# Mutating a nanobody against Eggerthella HypA

The target was the hydrogenase maturation factor HypA from Eggerthella.

Target sequence: MHEMALVHNVVEAVLEHAEDIGAKEVGAVLLTIGEGRDVVESFMQGLFAFLARGTVAERAKLVIRRVPYTVRCTCCGTVFPLNVRNASTWVCPHCAAERQYRLHAGMEFTIDRIQVVGDARLEQVG

Starting nanobody, numbered sequentially along the chain: QVQLVESGGGLVQAGASLRLSCAASGSIDSGSRYVYGWYRQAPGKQRELVAAIPGGDDTTNYADSVKGRFTISRDRAKNMVYLQMNSLKPEDTAVYYCNFAEFRRGPYTESWGQGTQVTVSS

Folding the sequences together gives this model.
Amino acid sequence: MHEMALVHNVVEAVLEHAEDIGAKEVGAVLLTIGEGRDVVESFMQGLFAFLARGTVAERAKLVIRRVPYTVRCTCCGTVFPLNVRNASTWVCPHCAAERQYRLHAGMEFTIDRIQVVGDARLEQVG
Amino acid sequence: QVQLVESGGGLVQAGASLRLSCAASGSIDSGSRYVYGWYRQAPGKQRELVAAIPGGDDTTNYADSVKGRFTISRDRAKNMVYLQMNSLKPEDTAVYYCNFAEFRRGPYTESWGQGTQVTVSS
């Protein structure tokens, strides 16, 4: 996974939104990142802070929610967790179908909310 | 555009040290922020960020698996980026890539080296 490109996209989106609403300071950026995205969260915060220097998002903190990696059985519809590195988990626990599933959740990378500081306008991305 | 050439890879025994070098050349847009990174890719695995050092700043970041063993640094005069790798483990075996990422409002741009192989035998 490529943290620099992801962080660049987050910084761009946050600054664009802050500009659109006239925000003077961004306090937090709430992210949803699926567990299927193999990212190091400490890199995310450090790179964000560096790239946001001298902007209204300079002091913003990243708040990250992780979503479990899950699939839906194409035979019976059961949603179950799957570890892509452990083949024993590639079997539906309800109907025993092997490798018969599609992604349900766990590959997300989204900005849920941008929290601003001050009285210009309170707005949530979502 | 920035061009990157890595060197310093090789075969070593577990516990040994290596220093990777990345020679950077070319031009950087005026006023841009940039970050140098070392990535690695083991066979059958995704490329992962190992260490990063911002331009104009010595604030470094490391993957948990290499903290305390690896150090990223720069020689600004020579336009070099280094990765000092100490206490090497077989799990560190990978192709190591130097990366340059340039941040500005608008398009994201980056450059990659061709990679240098590091093999750590048990």

Nothing was measured in a lab: all structures were computed, and each effect was judged from the predicted interface.

## 1. Binder positions 34 and 104

The mutations were tyrosine 34 to methionine in CDR1 and arginine 104 to leucine in CDR3. The takeaway was that predicted binding deteriorated sharply against the starting design, which remained the reference. Tyr34 had only grazed target Phe50, and Arg104 had hydrogen-bonded to target His8 through its backbone, which leucine could also do. The variant had no reliable pose, and the old contacts did not explain why.

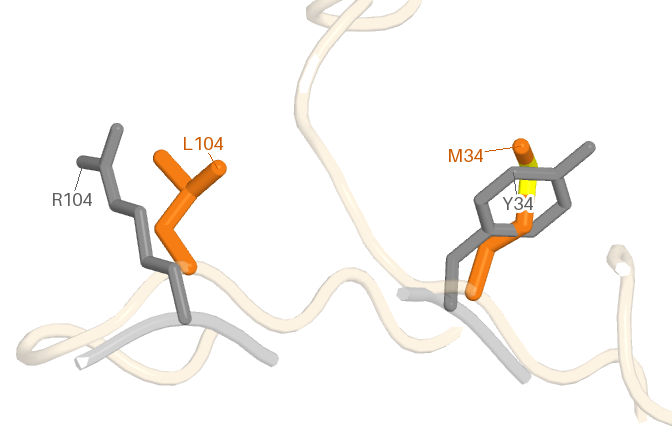
Arginine 104 to leucine and tyrosine 34 to methionine, with old side chains gray and new ones orange; target residues, blue elsewhere, are too distant to appear. Only one of the repeated predictions is pictured each time, with dashes for its possible hydrogen bonds; the discussion ignores those that don't recur across predictions.

## 2. Binder positions 36, 55, 61 and 106

This variant combined tyrosine 36 to glutamine, glycine 55 to leucine, asparagine 61 to phenylalanine and glycine 106 to asparagine. The predicted effect was neutral, and the reference stayed. Phe61 in CDR2 kept the packing on target Phe43 and added Gly46, but Asn106 lacked glycine's backbone hydrogen bond to target Glu12. Gln36 lost a faint touch on target Met4, and Leu55 remained marginal. Gains and losses may have cancelled.

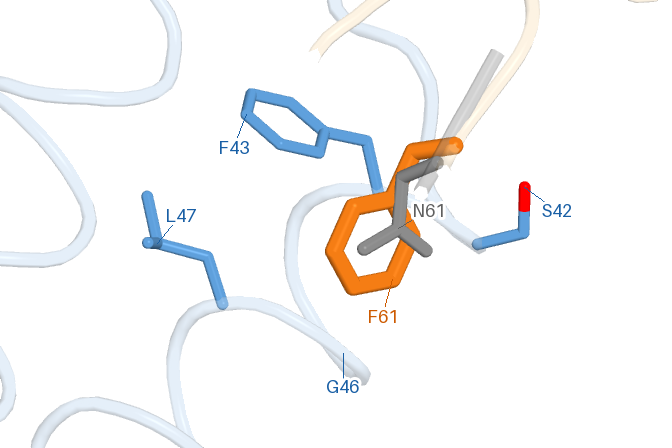
Asparagine 61 to phenylalanine, with target Ser42, Phe43, Gly46 and Leu47.

## 3. Binder positions 36, 57, 101 and 106

The binder was altered by tyrosine 36 to asparagine, aspartate 57 to glycine, alanine 101 to glycine and glycine 106 to valine. Its modelled grip loosened, and the variant was dropped. No dependable pose emerged. The two new glycines removed the side chains behind Asp57's salt bridge with target Arg53 and Ala101's packing on target Met4, and either loss could have mattered.

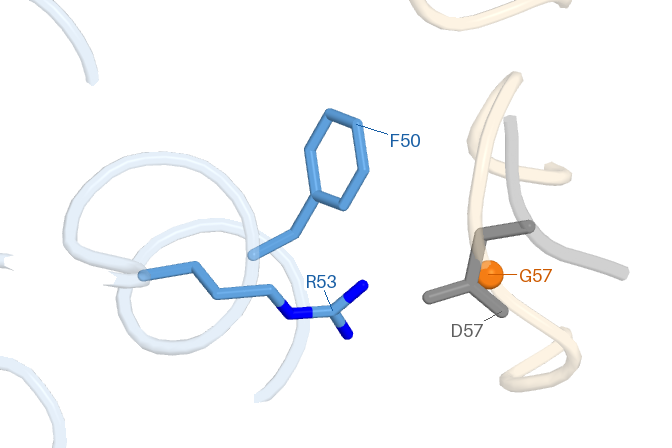
Aspartate 57 to glycine, with target Phe50 and Arg53.

## 4. Binder positions 57, 103, 104 and 106

With aspartate 57 to phenylalanine, phenylalanine 103 to isoleucine, arginine 104 to leucine and glycine 106 to serine, affinity was expected to decrease. The variant could not be placed with confidence and was set aside. Phe57 had no charge to offer target Arg53, and isoleucine may have been a poor substitute for the Phe103 ring, which had lain against target His8 and Leu51.

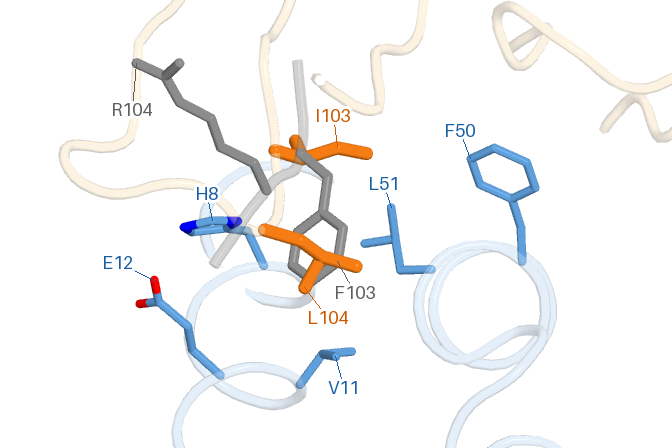
Phenylalanine 103 to isoleucine and arginine 104 to leucine, with target His8, Val11, Glu12, Phe50 and Leu51.

## 5. Binder positions 54 and 105

For proline 54 to glutamate and arginine 105 to lysine, the takeaway was weaker predicted binding, so the reference stood. The pose was uncertain. Pro54 had rested on target Phe50, an unlikely partner for a carboxylate. Arg105 had formed salt bridges with target Glu12 and Glu19 while packing on Leu15. Lysine kept the charge but perhaps could not span both glutamates.

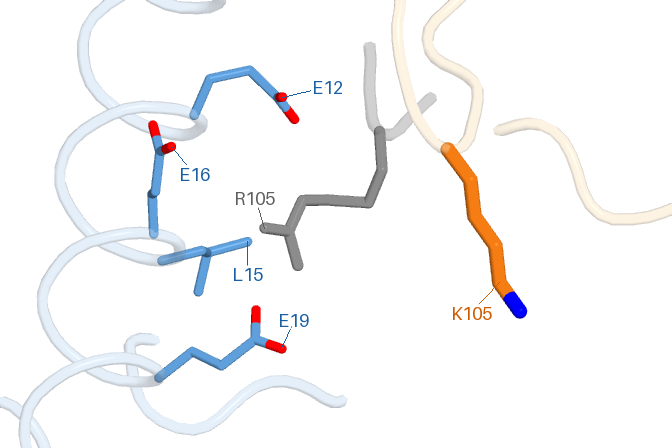
Arginine 105 to lysine, with the variant laid onto the reference pose beside target Glu12, Leu15, Glu16 and Glu19.

## 6. Binder positions 33, 34, 54 and 99

Arginine 33 to tyrosine, tyrosine 34 to phenylalanine, proline 54 to arginine and asparagine 99 to arginine were evaluated together. The computed call was unfavorable, and none was kept. Arg33 in CDR1 had packed on target Phe50, Leu51 and Arg53 and hydrogen-bonded to the Arg53 backbone. Replacing it and Pro54 together may have disrupted the hold on Phe50, though no trustworthy pose was available to check.

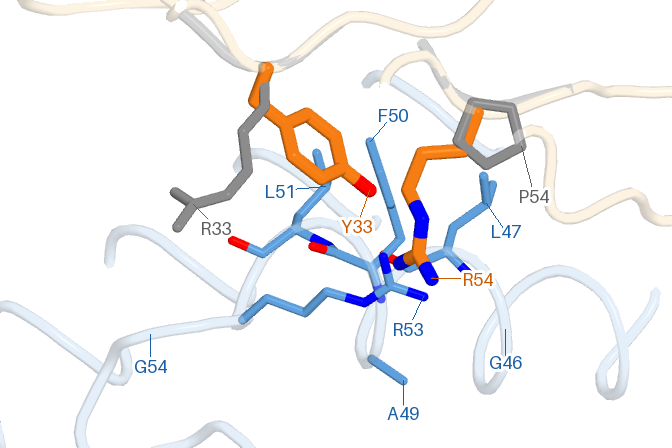
Arginine 33 to tyrosine and proline 54 to arginine, with the variant laid onto the reference pose near target Phe50, Leu51 and Arg53.

## 7. Binder positions 54 and 108

The binder received proline 54 to leucine and tyrosine 108 to phenylalanine. Its predicted grip tightened, and this variant became the reference. Leu54 still packed on target Phe50, and Phe108 on target Met4, Ala5 and His8, so the tyrosine hydroxyl appeared dispensable. Elsewhere, binder Asn61 gained a hydrogen bond to target Ser42, although binder Glu48 came near the like-charged target Asp38. A better nonpolar fit was plausible, but neither mutation could be credited alone.

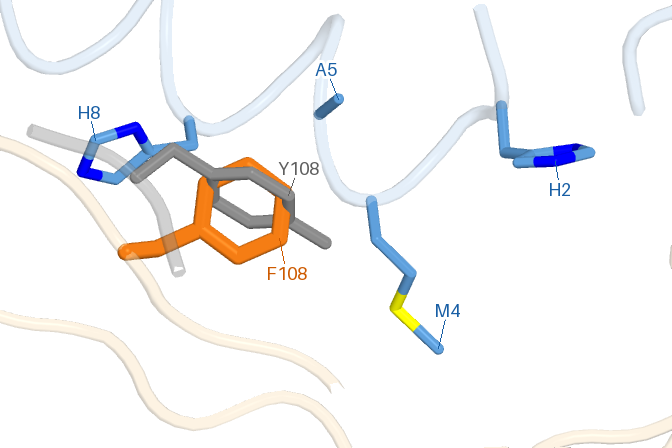
Tyrosine 108 to phenylalanine, with target His2, Met4, Ala5 and His8.

## 8. Binder positions 52 and 105

Given alanine 52 to tryptophan and arginine 105 to alanine, predicted affinity fell steeply, and the variant was discarded. Trp52 packed on target Phe43 and also reached Gly46, but the Asn61 bond to target Ser42 disappeared. Ala105 made no lasting contact, giving up both salt bridges and the packing on target Leu15. That loss seemed the likelier cause, though tryptophan's bulk may have contributed.

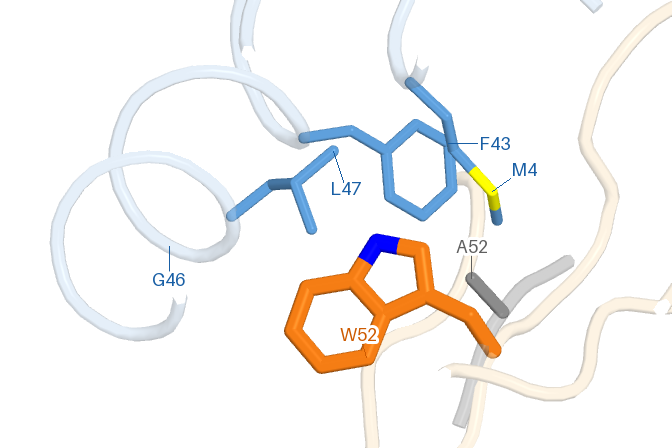
Alanine 52 to tryptophan, with target Met4, Phe43, Gly46 and Leu47.

## 9. Binder positions 57, 61, 105 and 106

The mutations were aspartate 57 to asparagine, asparagine 61 to aspartate, arginine 105 to histidine and glycine 106 to serine. Modelled binding deteriorated greatly, leaving the reference unchanged. No credible pose was found. Asn57 and the mostly neutral His105 were ill-suited to the former salt bridges with target Arg53, Glu12 and Glu19. Asp61 also lacked the amide donor with which Asn61 could bond to target Ser42 and the Phe43 backbone.

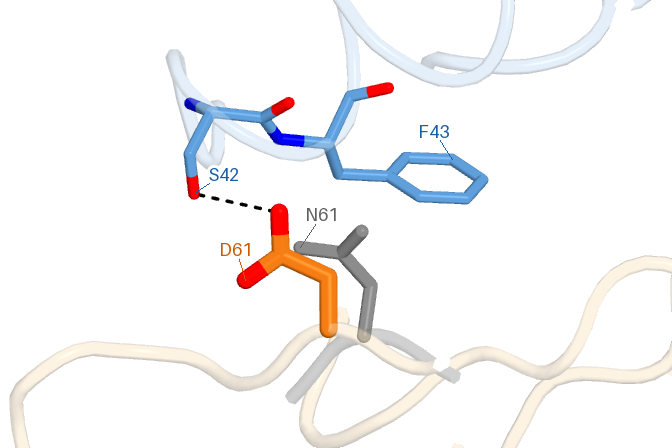
Asparagine 61 to aspartate, with target Ser42 and Phe43.

## 10. Binder positions 55, 103, 106 and 108

Glycine 55 to aspartate, phenylalanine 103 to tyrosine, glycine 106 to aspartate and phenylalanine 108 to asparagine were assessed together. The prediction was strongly unfavorable, and all were rejected. Phe103 had packed among target Met4, His8, Leu47 and Leu51, with Phe108 also covering Met4 and His8. Polar groups probably suited this patch poorly, and Asp106 may have been repelled by target Glu12. Without a settled pose, these remained inferences.

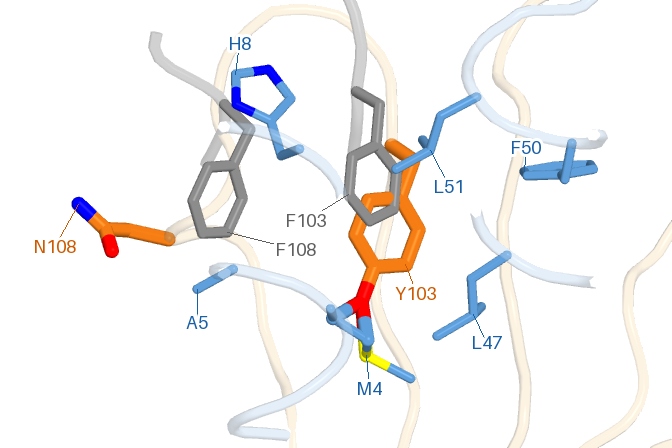
Phenylalanine 103 to tyrosine and phenylalanine 108 to asparagine, with target Met4, Ala5, His8, Leu47, Phe50 and Leu51.

## 11. Binder positions 101, 103, 106 and 107

CDR3 was altered by alanine 101 to leucine, phenylalanine 103 to tryptophan, glycine 106 to serine and proline 107 to arginine. The computed grip loosened drastically, and the reference was retained. Ala101 and Phe103 had both packed on target Met4, so enlarging them together may have crowded it. The placement was too uncertain to confirm this.

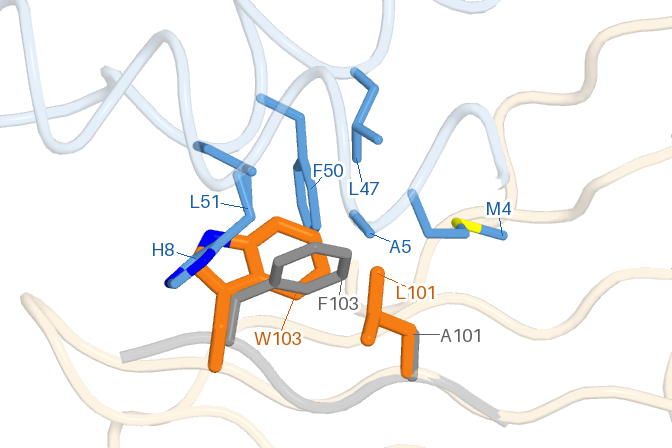
Phenylalanine 103 to tryptophan and alanine 101 to leucine, with the variant laid onto the reference pose near target Met4, His8, Leu47 and Leu51.

## 12. Binder positions 28, 52, 106 and 109

With isoleucine 28 to threonine, alanine 52 to tyrosine, glycine 106 to arginine and threonine 109 to serine, affinity was predicted to increase. This variant became the reference. Tyr52 extended alanine's packing on target Phe43 to Leu47. Arg106 exchanged glycine's backbone hydrogen bonds to target His8 and Glu12 for salt bridges with Glu12 and Glu16. Positions 28 and 109 made no stable contact before or after, so the added packing and charge pairing were the likelier contributors.

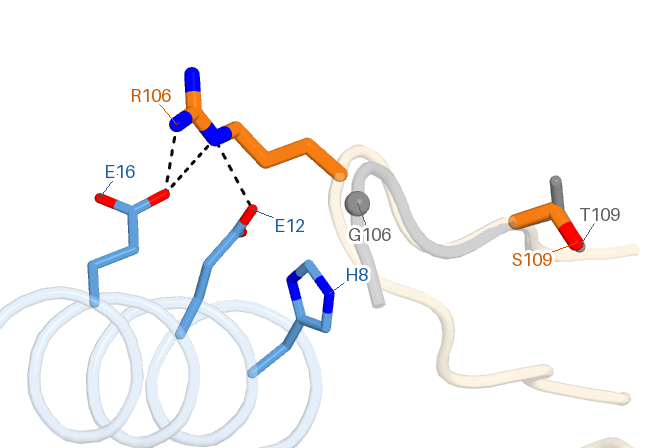
Glycine 106 to arginine and threonine 109 to serine, with target His8, Glu12 and Glu16.

## 13. Binder positions 59 and 107

For threonine 59 to alanine and proline 107 to serine, the takeaway was improved predicted binding, and both were carried into a new reference. Position 59 stayed clear of the target. Ser107 made a backbone hydrogen bond to target His8, plausibly using the amide hydrogen that proline lacks. The loop's contacts also rearranged: Arg105 took over the salt bridge with target Glu12 from Arg106 and packed on Leu15 again.

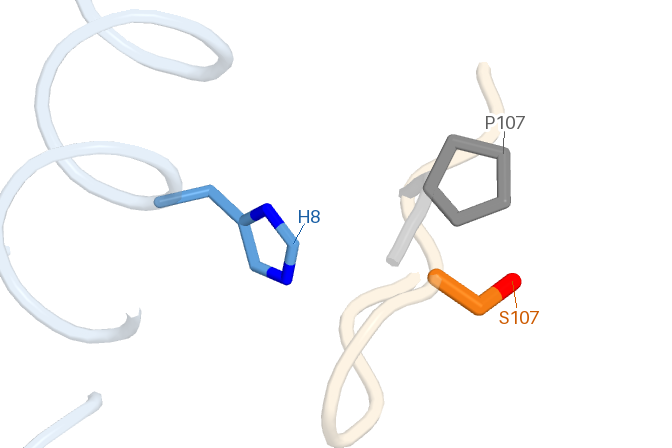
Proline 107 to serine, with target His8.

## 14. Binder positions 52 and 54

Tyrosine 52 to alanine and leucine 54 to glutamate were evaluated in CDR2. The modelled effect was very unfavorable, and the reference held. The pose shifted, with Ala52 meeting target Phe50 instead of Phe43 and Leu47. Glu54 still touched Phe50 and gained a salt bridge with target Arg53, but binder Arg33 lost its hydrogen bonds to the backbone of both residues. The new charge pair apparently did not compensate.

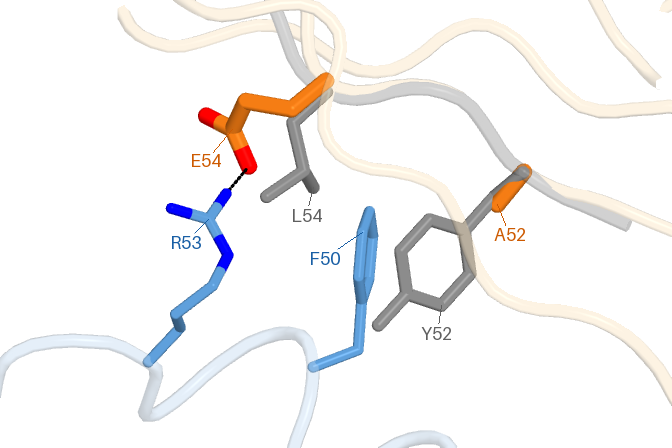
Tyrosine 52 to alanine and leucine 54 to glutamate, with the old binder laid onto the new pose beside target Phe50 and Arg53.

## 15. Binder positions 101 and 107

The binder was changed by alanine 101 to isoleucine and serine 107 to tyrosine. Its predicted grip weakened, and neither was adopted. Ile101 still packed on target Met4, but Tyr107 only brushed target His8, without the backbone hydrogen bond. Binder Arg33 again lost its bonds to the target backbone, suggesting that added bulk in CDR3 had disturbed the fit farther away.

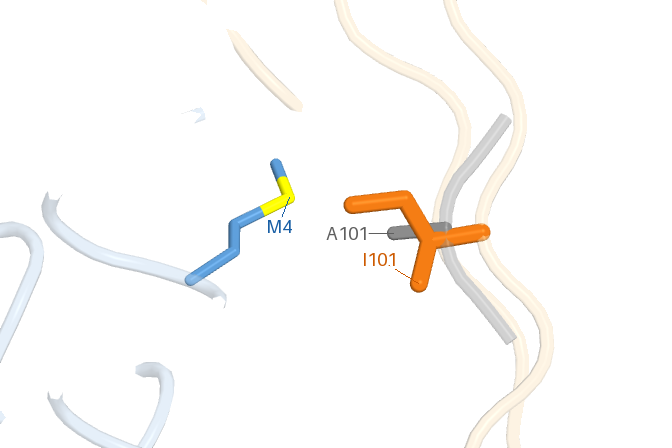
Alanine 101 to isoleucine, with target Met4.

## 16. Binder positions 30, 52, 54 and 108

With serine 30 to isoleucine, tyrosine 52 to alanine, leucine 54 to proline and phenylalanine 108 to methionine, affinity was expected to drop heavily, so the reference stayed. Ile30 made no regular contact, and Pro54 still met target Phe50. However, Ala52 only skimmed target Met4 and Phe43, while Met108 kept target Ala5 but lost Met4 and His8. Removing both aromatic rings probably left too little packing.

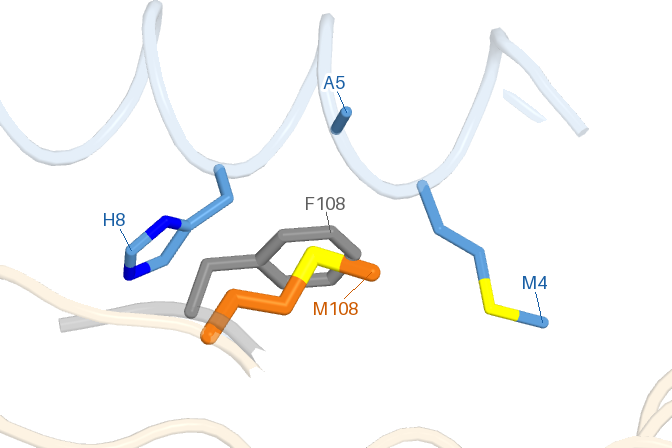
Phenylalanine 108 to methionine, with target Met4, Ala5 and His8.

## What the predictions favored

The best design was variant 13, with a confidently modelled interface and far better predicted binding than the start. It carried Thr28, Tyr52, Leu54, Ala59, Arg106, Ser107, Phe108 and Ser109.

Final sequence: QVQLVESGGGLVQAGASLRLSCAASGSTDSGSRYVYGWYRQAPGKQRELVAYILGGDDATNYADSVKGRFTISRDRAKNMVYLQMNSLKPEDTAVYYCNFAEFRRRSFSESWGQGTQVTVSS

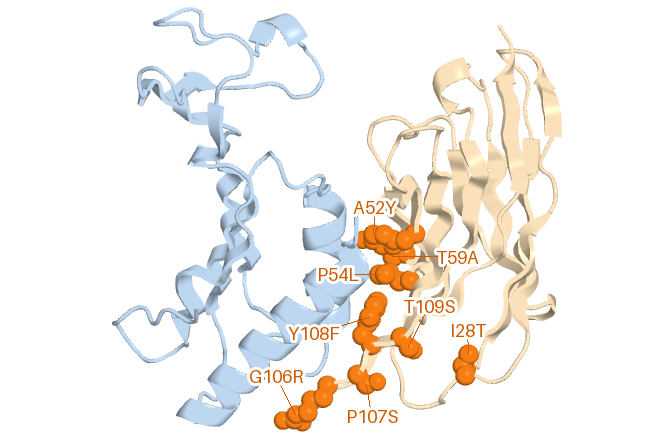
The final complex, with the target pale blue, the binder pale orange and side chains that differ from the start as orange spheres.

No mutation was tested alone, so these preferences were inferred from combinations. On the target's largely nonpolar helical surface, the predictions favored binder Phe103 and Phe108 around Met4 and His8, a small Ala101 against Met4, Tyr52 on Phe43 and Leu47, and Leu54 on Phe50. Binder Val35 and framework Leu49 and Ala63 completed this packing.

Among polar contacts, they favored binder Arg105 between target Glu12 and Glu19, Asp57 paired with target Arg53, and Arg33 and Asn61 bonded to the target backbone. The backbone of binder Arg104, Arg106 and Ser107 held target His8 and Glu12, making a small residue with a free amide hydrogen a good fit at 107.

The predictions disfavored variants that replaced binder Arg105 or Phe103, removed the charge at 57, put a charge at 54, resized Ala101, or gave up the aromatic ring at 52 or 108.